# Side-chain swaps in a minibinder against tRNA-dihydrouridine synthase

The target was tRNA-dihydrouridine synthase from Bacillales.

Target sequence: MIGPSALGNPWMIYNTVNYLETGELSPEPSIREKMDVAILHLDRLIQLKNEDIAVREMRKHASWYLKEIRGNAKVRNGINACDTREELVNLLNDFAEEATAKQAAQVG

Starting binder sequence: QLYYIEFIDDDGNEIEIMIDEEDGETDVAVQVTMSEDYAEYYTEPVINLVRSIAKDLGMSEVDVFITFLDEYGDVLKSVNPELEIDHQ

Predicted structure:
């Protein structure tokens, strides 16, 4: 039912879950929300397969979550170097915090 | 300035280039996904492609990291070449 090869668009999953939890369709996910969905995707892959395979497969899916975010090139490189869930989750959480701060500075 | 370039070459390799230029500093991440390990063959052509793109975009100092992956996400090769972009 849900898999990267079946739909190719992880935001369909995100919008479904968000709607069921809040009753509202999200118009545009925040950077934090994008990284939360990436972590959810990773954890679903771990459940389906295992941590080692899931982290490696997330290297191929990462661009869906990083598009249009300042700092994405460095994070892209970092994702390819992660070998564990902990490393990848820490990287994505750090990126979410840094990118959100940068976005706020650009508006201000 | 953010740039994202994605295409499939004649051999079926998926090539993704993320470029993040800010305050005169440019980071370039290239990911090449290939079904067979031809990474050694494609290393110099990919470096030349990045040099050409950086030159066309007017970038002078770029930090380039190229990763070749197989279809399962295993790293076949990583390269961090030293690139100087000549704008003559």
């Amino acid at each position: 039912m849900i898999g990267p090869s079946a739909l190719g668009n992880p935001w369909m999953i995100y919008n479904t879950v968000n709607y069921l939890e809040t009753g509202e369709l999200s118009p545009e996910p925040s950077i934090r929300e994008k990284m939360d969905v990436a972590i959810l995707h990773l954890d679903r892959l771990i459940q389906l397969k295992n941590e080692d395979i899931a982290v490696r497969e997330m290297r191929k899916h990462a661009s869906w979550y990083l598009k249009e975010i300042r700092g994405n090139a460095k994070v892209r490189n970092g994702i390819n170097a992660c070998d564990t869930r902990e490393e990848l989750v820490n990287l994505l959480n750090d990126f979410a915090e840094e990118a959100t701060a940068k976005q706020a500075a650009q508006v201000g | 300035q953010l740039y994202y370039i994605e295409f499939i070459d004649d051999d079926g390799n998926e090539i993704e280039i993320m470029i993040d230029e800010e305050d005169g500093e440019t980071d370039v991440a290239v990911q090449v996904t290939m079904s067979e390990d031809y990474a050694e063959y494609y290393t110099e052509p990919v470096i030349n492609l990045v040099r050409s793109i950086a030159k066309d975009l007017g970038m002078s100092e770029v930090d380039v990291f190229i990763t070749f992956l197989d279809e399962y996400g295993d790293v076949l090769k990583s390269v961090n070449p030293e690139l100087e972009i000549d704008h003559q």

All structures and all changes in binding were computed, not measured.

## Round 1: p.Leu69Tyr/p.Asp74Tyr

In the starting binder, the first reference, Leu69 grazed target Arg59, Lys60 and Asn80, while loop residue Asp74 formed a salt bridge with target Arg56. The double-tyrosine variant was predicted to bind far worse. It had no reliable pose, so crowding by two large rings was only a possible explanation.

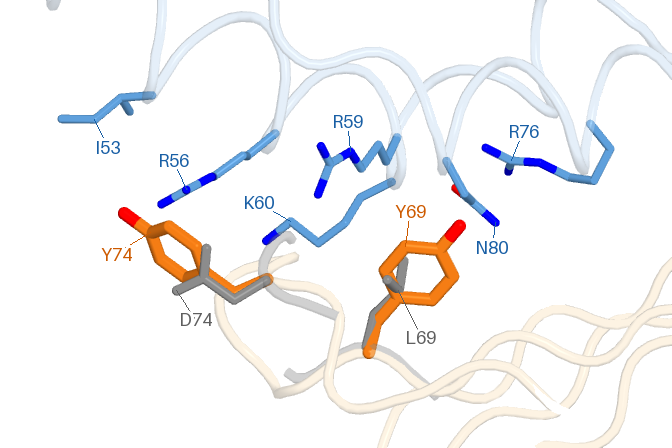
The p.Leu69Tyr/p.Asp74Tyr swaps laid onto the reference pose near target Arg56, Arg59 and Lys60, with old side chains gray, new ones orange and target residues blue. In every panel, a dashed line is a polar contact in that particular model; the text goes by what most predictions agree on, which may be fewer bonds.

## Round 2: p.Leu2Gly/p.Glu71Pro/p.Tyr72Lys

Binder Leu2 lay against target loop residues Glu68, Ile69 and Arg70. In a binder loop, the Glu71 backbone hydrogen-bonded to target Lys60, and Tyr72 made only glancing contact. With these swaps introduced, the model showed much looser binding. No dependable complex emerged. Glycine may have removed useful packing, or proline may have distorted the loop.

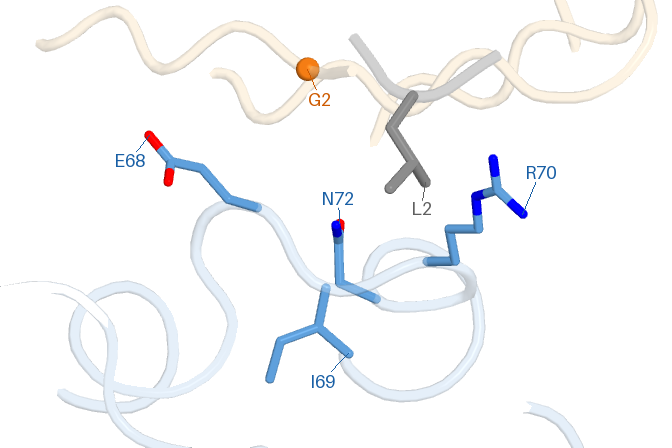
The p.Leu2Gly swap beside target Glu68, Ile69 and Arg70.

## Round 3: p.Glu16Asp/p.Phe65Asn

Binder Glu16, on strand 2, skimmed target Ser63 and Arg76, and Phe65, on strand 4, rested on target Asn77. Per the model, binding moved sharply downward from the reference. Both new residues kept those partners, but hydrogen bonds from binder Gln31 to target Arg76 and from binder Thr67 to target Asn80 disappeared. Aspartate and asparagine suit strands poorly and may have unsettled the sheet.

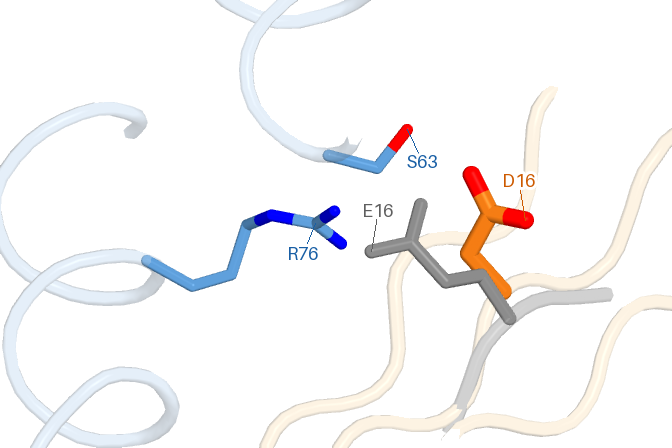
The p.Glu16Asp swap near target Ser63 and Arg76.

## Round 4: p.Leu2Phe/p.Glu16Leu/p.Glu21Phe

Binder Leu2 touched the target's Glu68–Arg70 loop, Glu16 lay just within reach of target Ser63 and Arg76, and the Glu21 backbone bonded to target Arg70. The swaps were computed to be strongly unfavorable for binding. The binder could not be placed with confidence. Added hydrophobic bulk may have been a poor match for this charged surface.

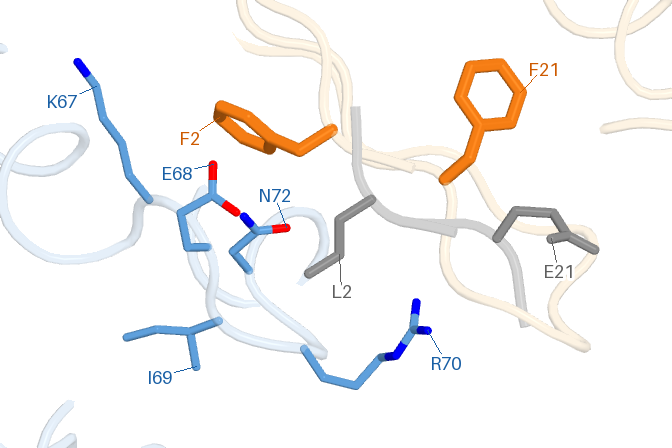
The p.Leu2Phe/p.Glu21Phe swaps laid onto the reference pose near target Glu68, Ile69 and Arg70.

## Round 5: p.Asp74Thr/p.Ser78Arg

Binder Asp74 paired with target Arg56, whereas Ser78, on strand 5, had no steady partner. Introducing these swaps raised predicted affinity, and the variant became the reference.

Thr74 gave up the salt bridge, while Arg78 hydrogen-bonded to the backbone of target Asn80 and leaned on target Ala81. Binder Gln31 and Leu69 also settled against target Arg76 and Arg59, respectively. Arginine's reach plausibly extended the interface, although neither swap was tested alone.

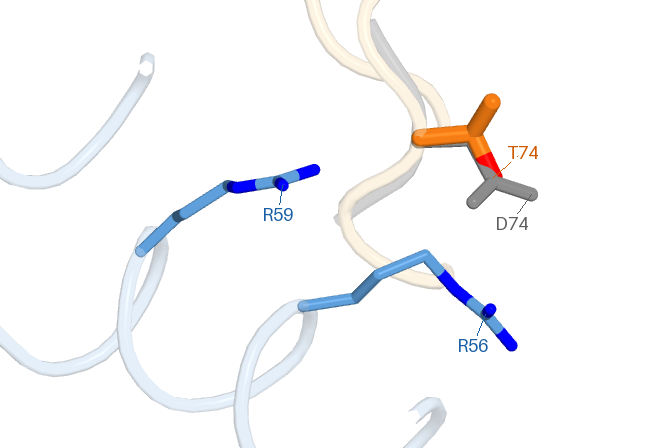
The p.Asp74Thr swap beside target Arg56 and Arg59.

## Round 6: p.Asp20Ser/p.Ile53Val/p.Gly73Tyr

Binder Asp20 formed a salt bridge with target Arg70 and bonded to the backbone of target Gly71. Ile53, in a binder helix, had no steady target contact, and the binder's Gly73 backbone bonded to target Arg59. As a result of the swaps, much predicted affinity was lost. The pose was uncertain, but tyrosine may not have fitted a loop shaped around glycine.

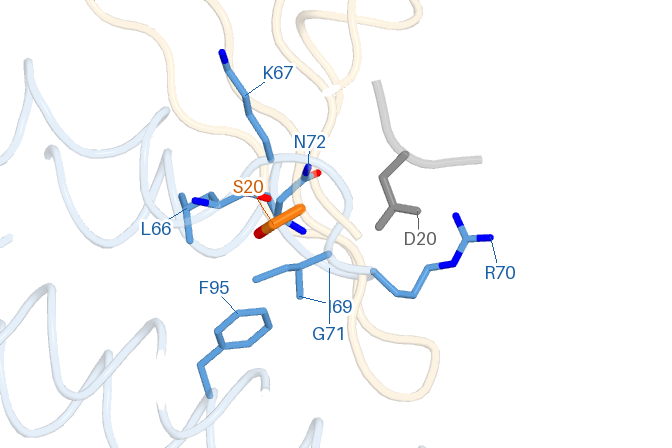
The p.Asp20Ser swap laid onto the reference pose near target Arg70, Gly71 and Asn72.

## Round 7: p.Leu2Ile/p.Asp20Gly/p.Glu22Arg

Binder Leu2, Asp20 and Glu22 all met target Arg70, the two acids through salt bridges, and Glu22 also paired with target Lys102. This variant was predicted to bind far worse. It yielded no trustworthy pose. Removing two acids and adding an arginine probably worked against this basic patch.

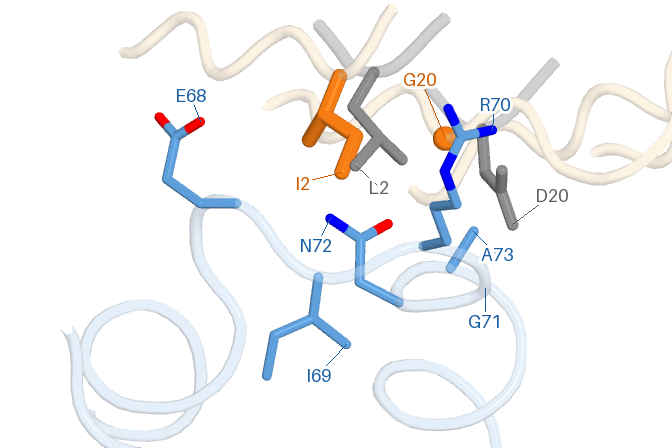
The p.Leu2Ile/p.Asp20Gly swaps along target residues Glu68 to Ala73.

## Round 8: p.Asp20Ser/p.Gln31Thr/p.Phe65Thr

Binder Asp20 engaged target Arg70 and Gly71; Gln31, on strand 3, contacted target Arg59, Arg76 and Asn80; and binder Phe65 lay against target Lys74 and Asn77. With these swaps in place, modelled binding held about steady, and the reference was unchanged.

Ser20 bonded to the backbone of target Asn72 and Ala73, Thr31 bonded to target Arg76 and Asn80, and Thr65 retained target Asn77. The new hydrogen bonds may have offset contacts lost at target Arg70 and Lys74.

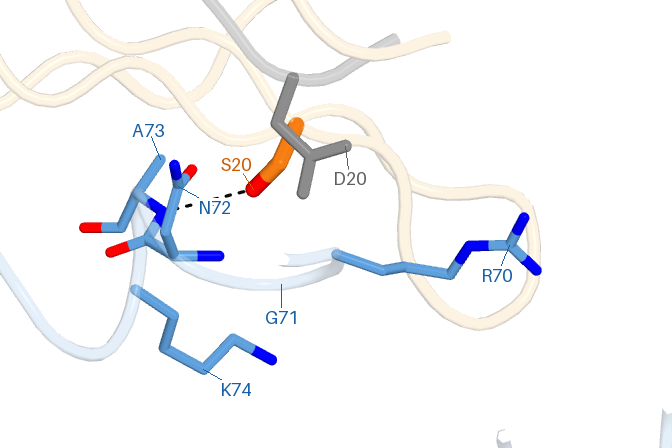
The p.Asp20Ser swap beside target Gly71, Asn72 and Ala73.

## Round 9: p.Glu16Lys/p.Met18Tyr/p.Arg78Ile

In the reference, binder Glu16 bonded to target Ser63 and paired with target Arg76. Binder Met18 nestled among target Ser63, Leu66, Asn72 and Arg76, and binder Arg78 reached target Asn80 and Ala81. Per the model, binding fell steeply. No arrangement was reliable. Charge repulsion at position 16, a rigid ring at 18 and a lost hydrogen-bond donor at 78 were all plausible causes.

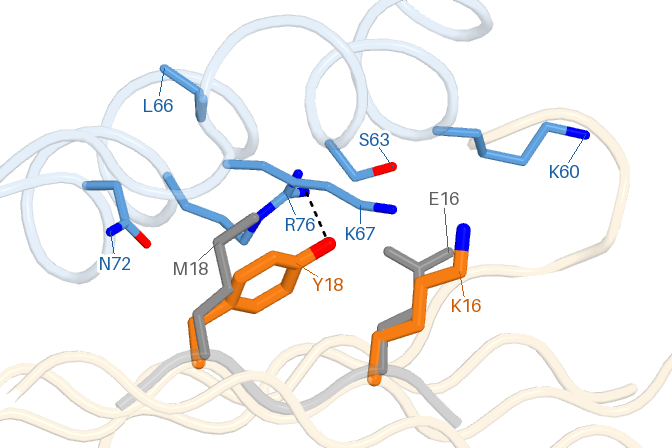
The p.Glu16Lys/p.Met18Tyr swaps near target Ser63, Leu66, Asn72 and Arg76.

## Round 10: p.Leu2Asn/p.Leu69Met

Binder Leu2 sat on the target's Glu68–Arg70 loop, and binder Leu69 on target Arg59. The pair was predicted to be unfavorable for binding. Met69 kept its partner, but Asn2 exchanged the loop packing for a hydrogen bond to target Asn72, and binder Asp20 and Glu21 lost their bonds to target Arg70. This suggested that a polar residue at position 2 supported that loop less well.

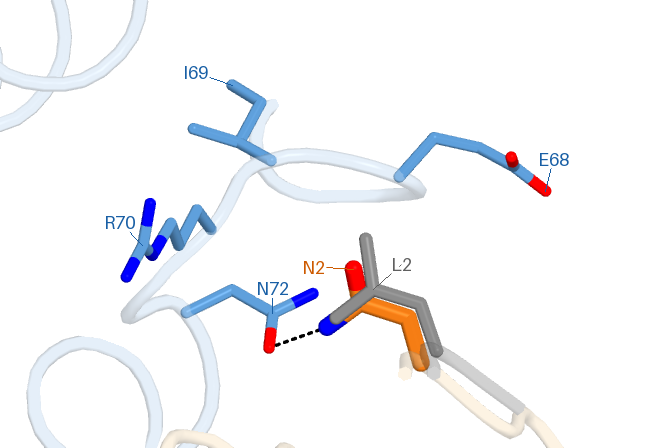
The p.Leu2Asn swap near target Glu68, Ile69, Arg70 and Asn72.

## Round 11: p.Asp20Gly/p.Gln31Asn/p.Glu71Lys

Binder Asp20 held target Arg70 and Gly71, binder Gln31 met target Arg59, Arg76 and Asn80, and the binder's Glu71 backbone bonded to target Lys60. Introducing the swaps greatly lowered computed affinity.

Asn31 and Lys71 preserved their contacts, but Gly20 only brushed the target, and both salt bridges to target Arg70 vanished. Likely contributors were the absence of a hydrogen-bonding side chain at position 20 and a new positive charge near target Lys60.

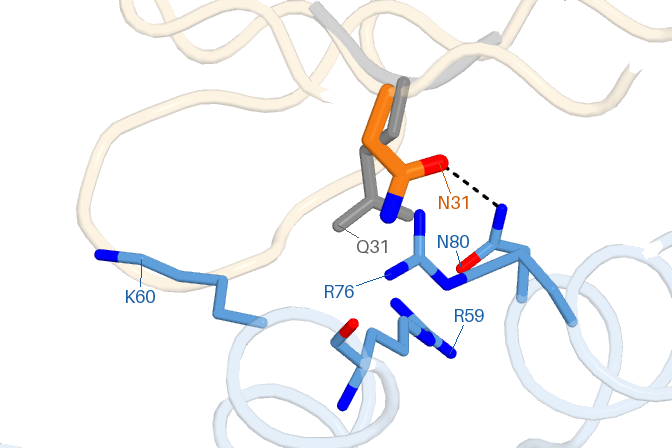
The p.Gln31Asn swap among target Arg59, Arg76 and Asn80.

## Round 12: p.Asp20Glu/p.Glu22Gly/p.Phe65Tyr

Binder Asp20 and Glu22 paired with target Arg70, the latter also with target Lys102, and binder Phe65 covered target Lys74 and Asn77. As a result of these swaps, a large share of predicted affinity was lost. Without a credible pose, contacts could not explain the drop, although glycine may have weakened strand 2.

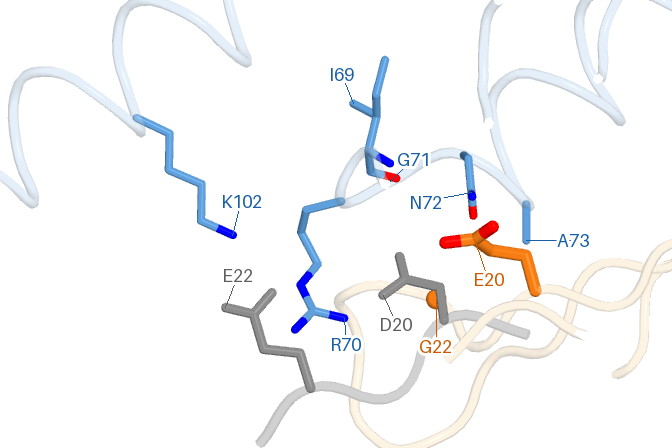
The p.Asp20Glu/p.Glu22Gly swaps laid onto the reference pose near target Arg70, Gly71 and Lys102.

## Round 13: p.Asp27Glu/p.Glu71Ala

Binder Asp27, on strand 3, formed a salt bridge with target Lys74, and binder Glu71 bonded to target Lys60 through its backbone. The variant was predicted to bind far worse. Its placement was unresolved, leaving the cause unclear. Side-chain length at position 27 or negative charge at 71 may have mattered.

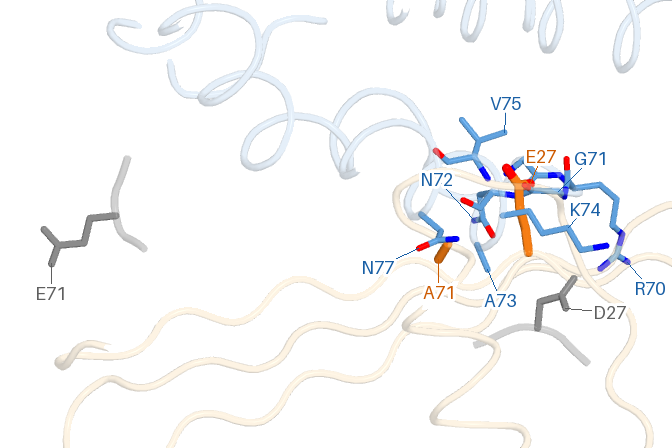
The p.Asp27Glu/p.Glu71Ala swaps laid onto the reference pose, with target Ala73, Lys74 and Asn77.

## Round 14: p.Glu22Val/p.Asp27Ser

Binder Glu22 paired with target Arg70 and Lys102, and binder Asp27 with target Lys74. With both acids replaced, the model showed much looser binding. Val22 still touched target Arg70, but Ser27 scarcely reached the target. Binder Glu25 took over the bridge to target Lys74, apparently too little to make up for the lost charges.

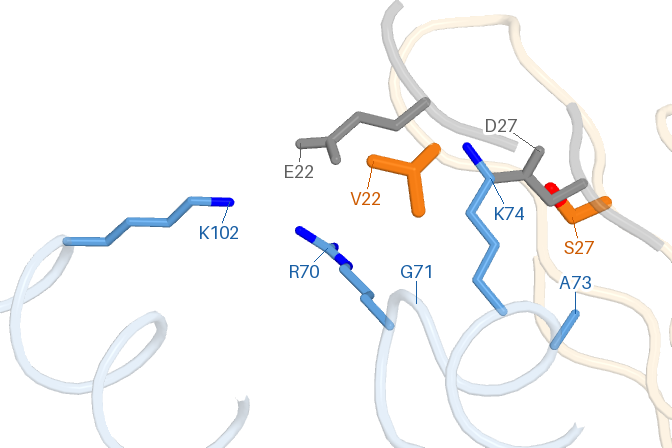
The p.Glu22Val/p.Asp27Ser swaps near target Arg70, Lys74 and Lys102.

## Round 15: p.Asp20Ser/p.Gln31Thr/p.Leu69Met

Binder Asp20 bonded to target Arg70 and Gly71, binder Gln31 contacted target Arg59, Arg76 and Asn80, and binder Leu69 rested on target Arg59. Per the model, binding moved upward, and this variant became the reference.

Ser20 bonded to the backbone of target Ala73, Thr31 bonded to target Arg76 and Asn80, and Met69 spanned target Arg59 and Lys60. Binder Glu25 and Thr33 picked up target Lys74 and Lys60, respectively, while the salt bridges to target Arg70 were lost. The neutral round 8 shared Ser20 and Thr31, so the advantage presumably came from adding Met69, keeping Phe65, or both. Met69 had not brought a gain alongside Asn2 in round 10.

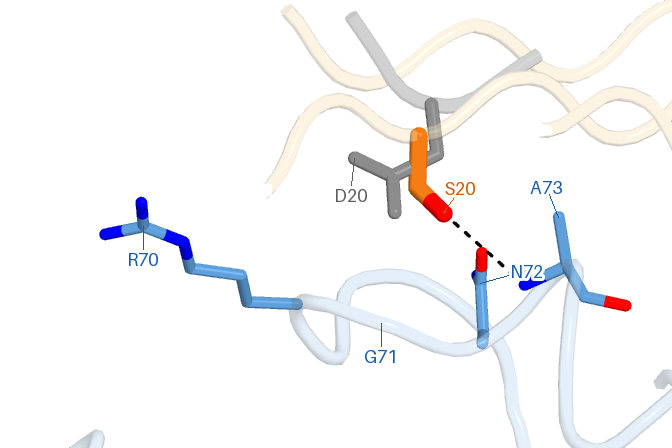
The p.Asp20Ser swap beside target Arg70, Gly71 and Ala73.

## Round 16: p.Tyr38Lys/p.Gly73Tyr/p.Leu76Lys

Binder Tyr38, in a loop, and Leu76, on strand 5, had no lasting target contacts, while the binder's Gly73 backbone bonded to target Arg59. The swaps were predicted to be highly unfavorable for binding. As in round 6, which also carried Tyr73, no convincing complex formed. That pointed to a need for glycine, although the lysines could also have disturbed the fold or repelled the target.

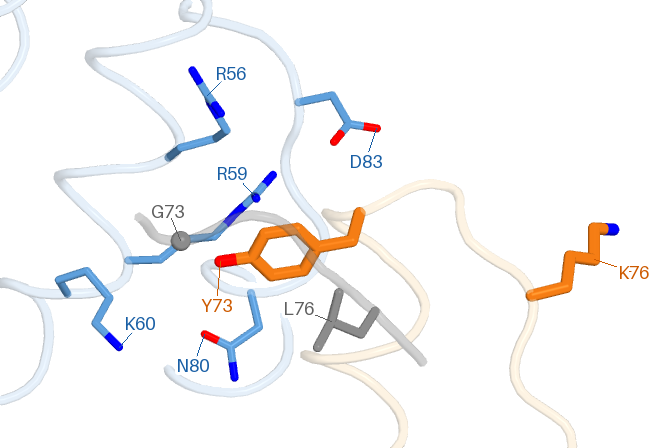
The p.Gly73Tyr/p.Leu76Lys swaps laid onto the reference pose near target Arg56, Arg59 and Asn80.

## Final design: p.Asp20Ser/p.Gln31Thr/p.Leu69Met/p.Asp74Thr/p.Ser78Arg

The best design combined the swaps of rounds 5 and 15. It was predicted to bind better than the starting binder, with a confidently modelled interface.

Final binder sequence: QLYYIEFIDDDGNEIEIMISEEDGETDVAVTVTMSEDYAEYYTEPVINLVRSIAKDLGMSEVDVFITFMDEYGTVLKRVNPELEIDHQ

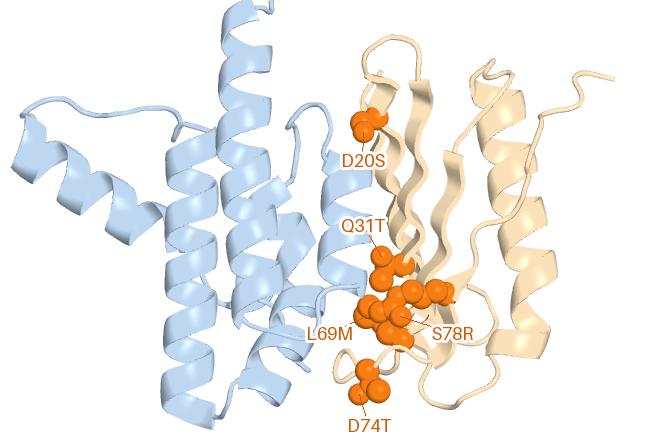
The whole final complex, with the target pale blue, the binder pale orange and side chains that differ from the start as orange spheres.

## What the predictions favored

The predictions favored a sheet that combined nonpolar packing with acids facing the target's arginines and lysines. Binder Leu2 covered the target's Glu68–Arg70 loop, and flexible Met18 fitted among target Ser63, Leu66, Asn72, Ala73 and Arg76. Binder Phe65 met target Asn77, and binder Met69 lay along target Arg59 and Lys60. Binder Tyr4 and Ala29 added packing but were never varied. The binder's acids Glu16, Glu22 and Glu25 paired with target Arg76, Lys102 and Lys74, respectively.

Small hydroxyl side chains at binder positions 20, 31, 33, 67 and 74 supplied hydrogen bonds, and a long arginine at 78 reached target Ala81. Salt bridges from positions 20 and 74 were dispensable in the improved combinations.

Because swaps always came in groups, the warnings remained tentative. The predictions disfavored combinations that replaced Leu2, Met18 or Gly73, put glycine into the binder's contact strands, placed tyrosines at 69 and 74, or altered the acids at 16, 22, 27 and 71.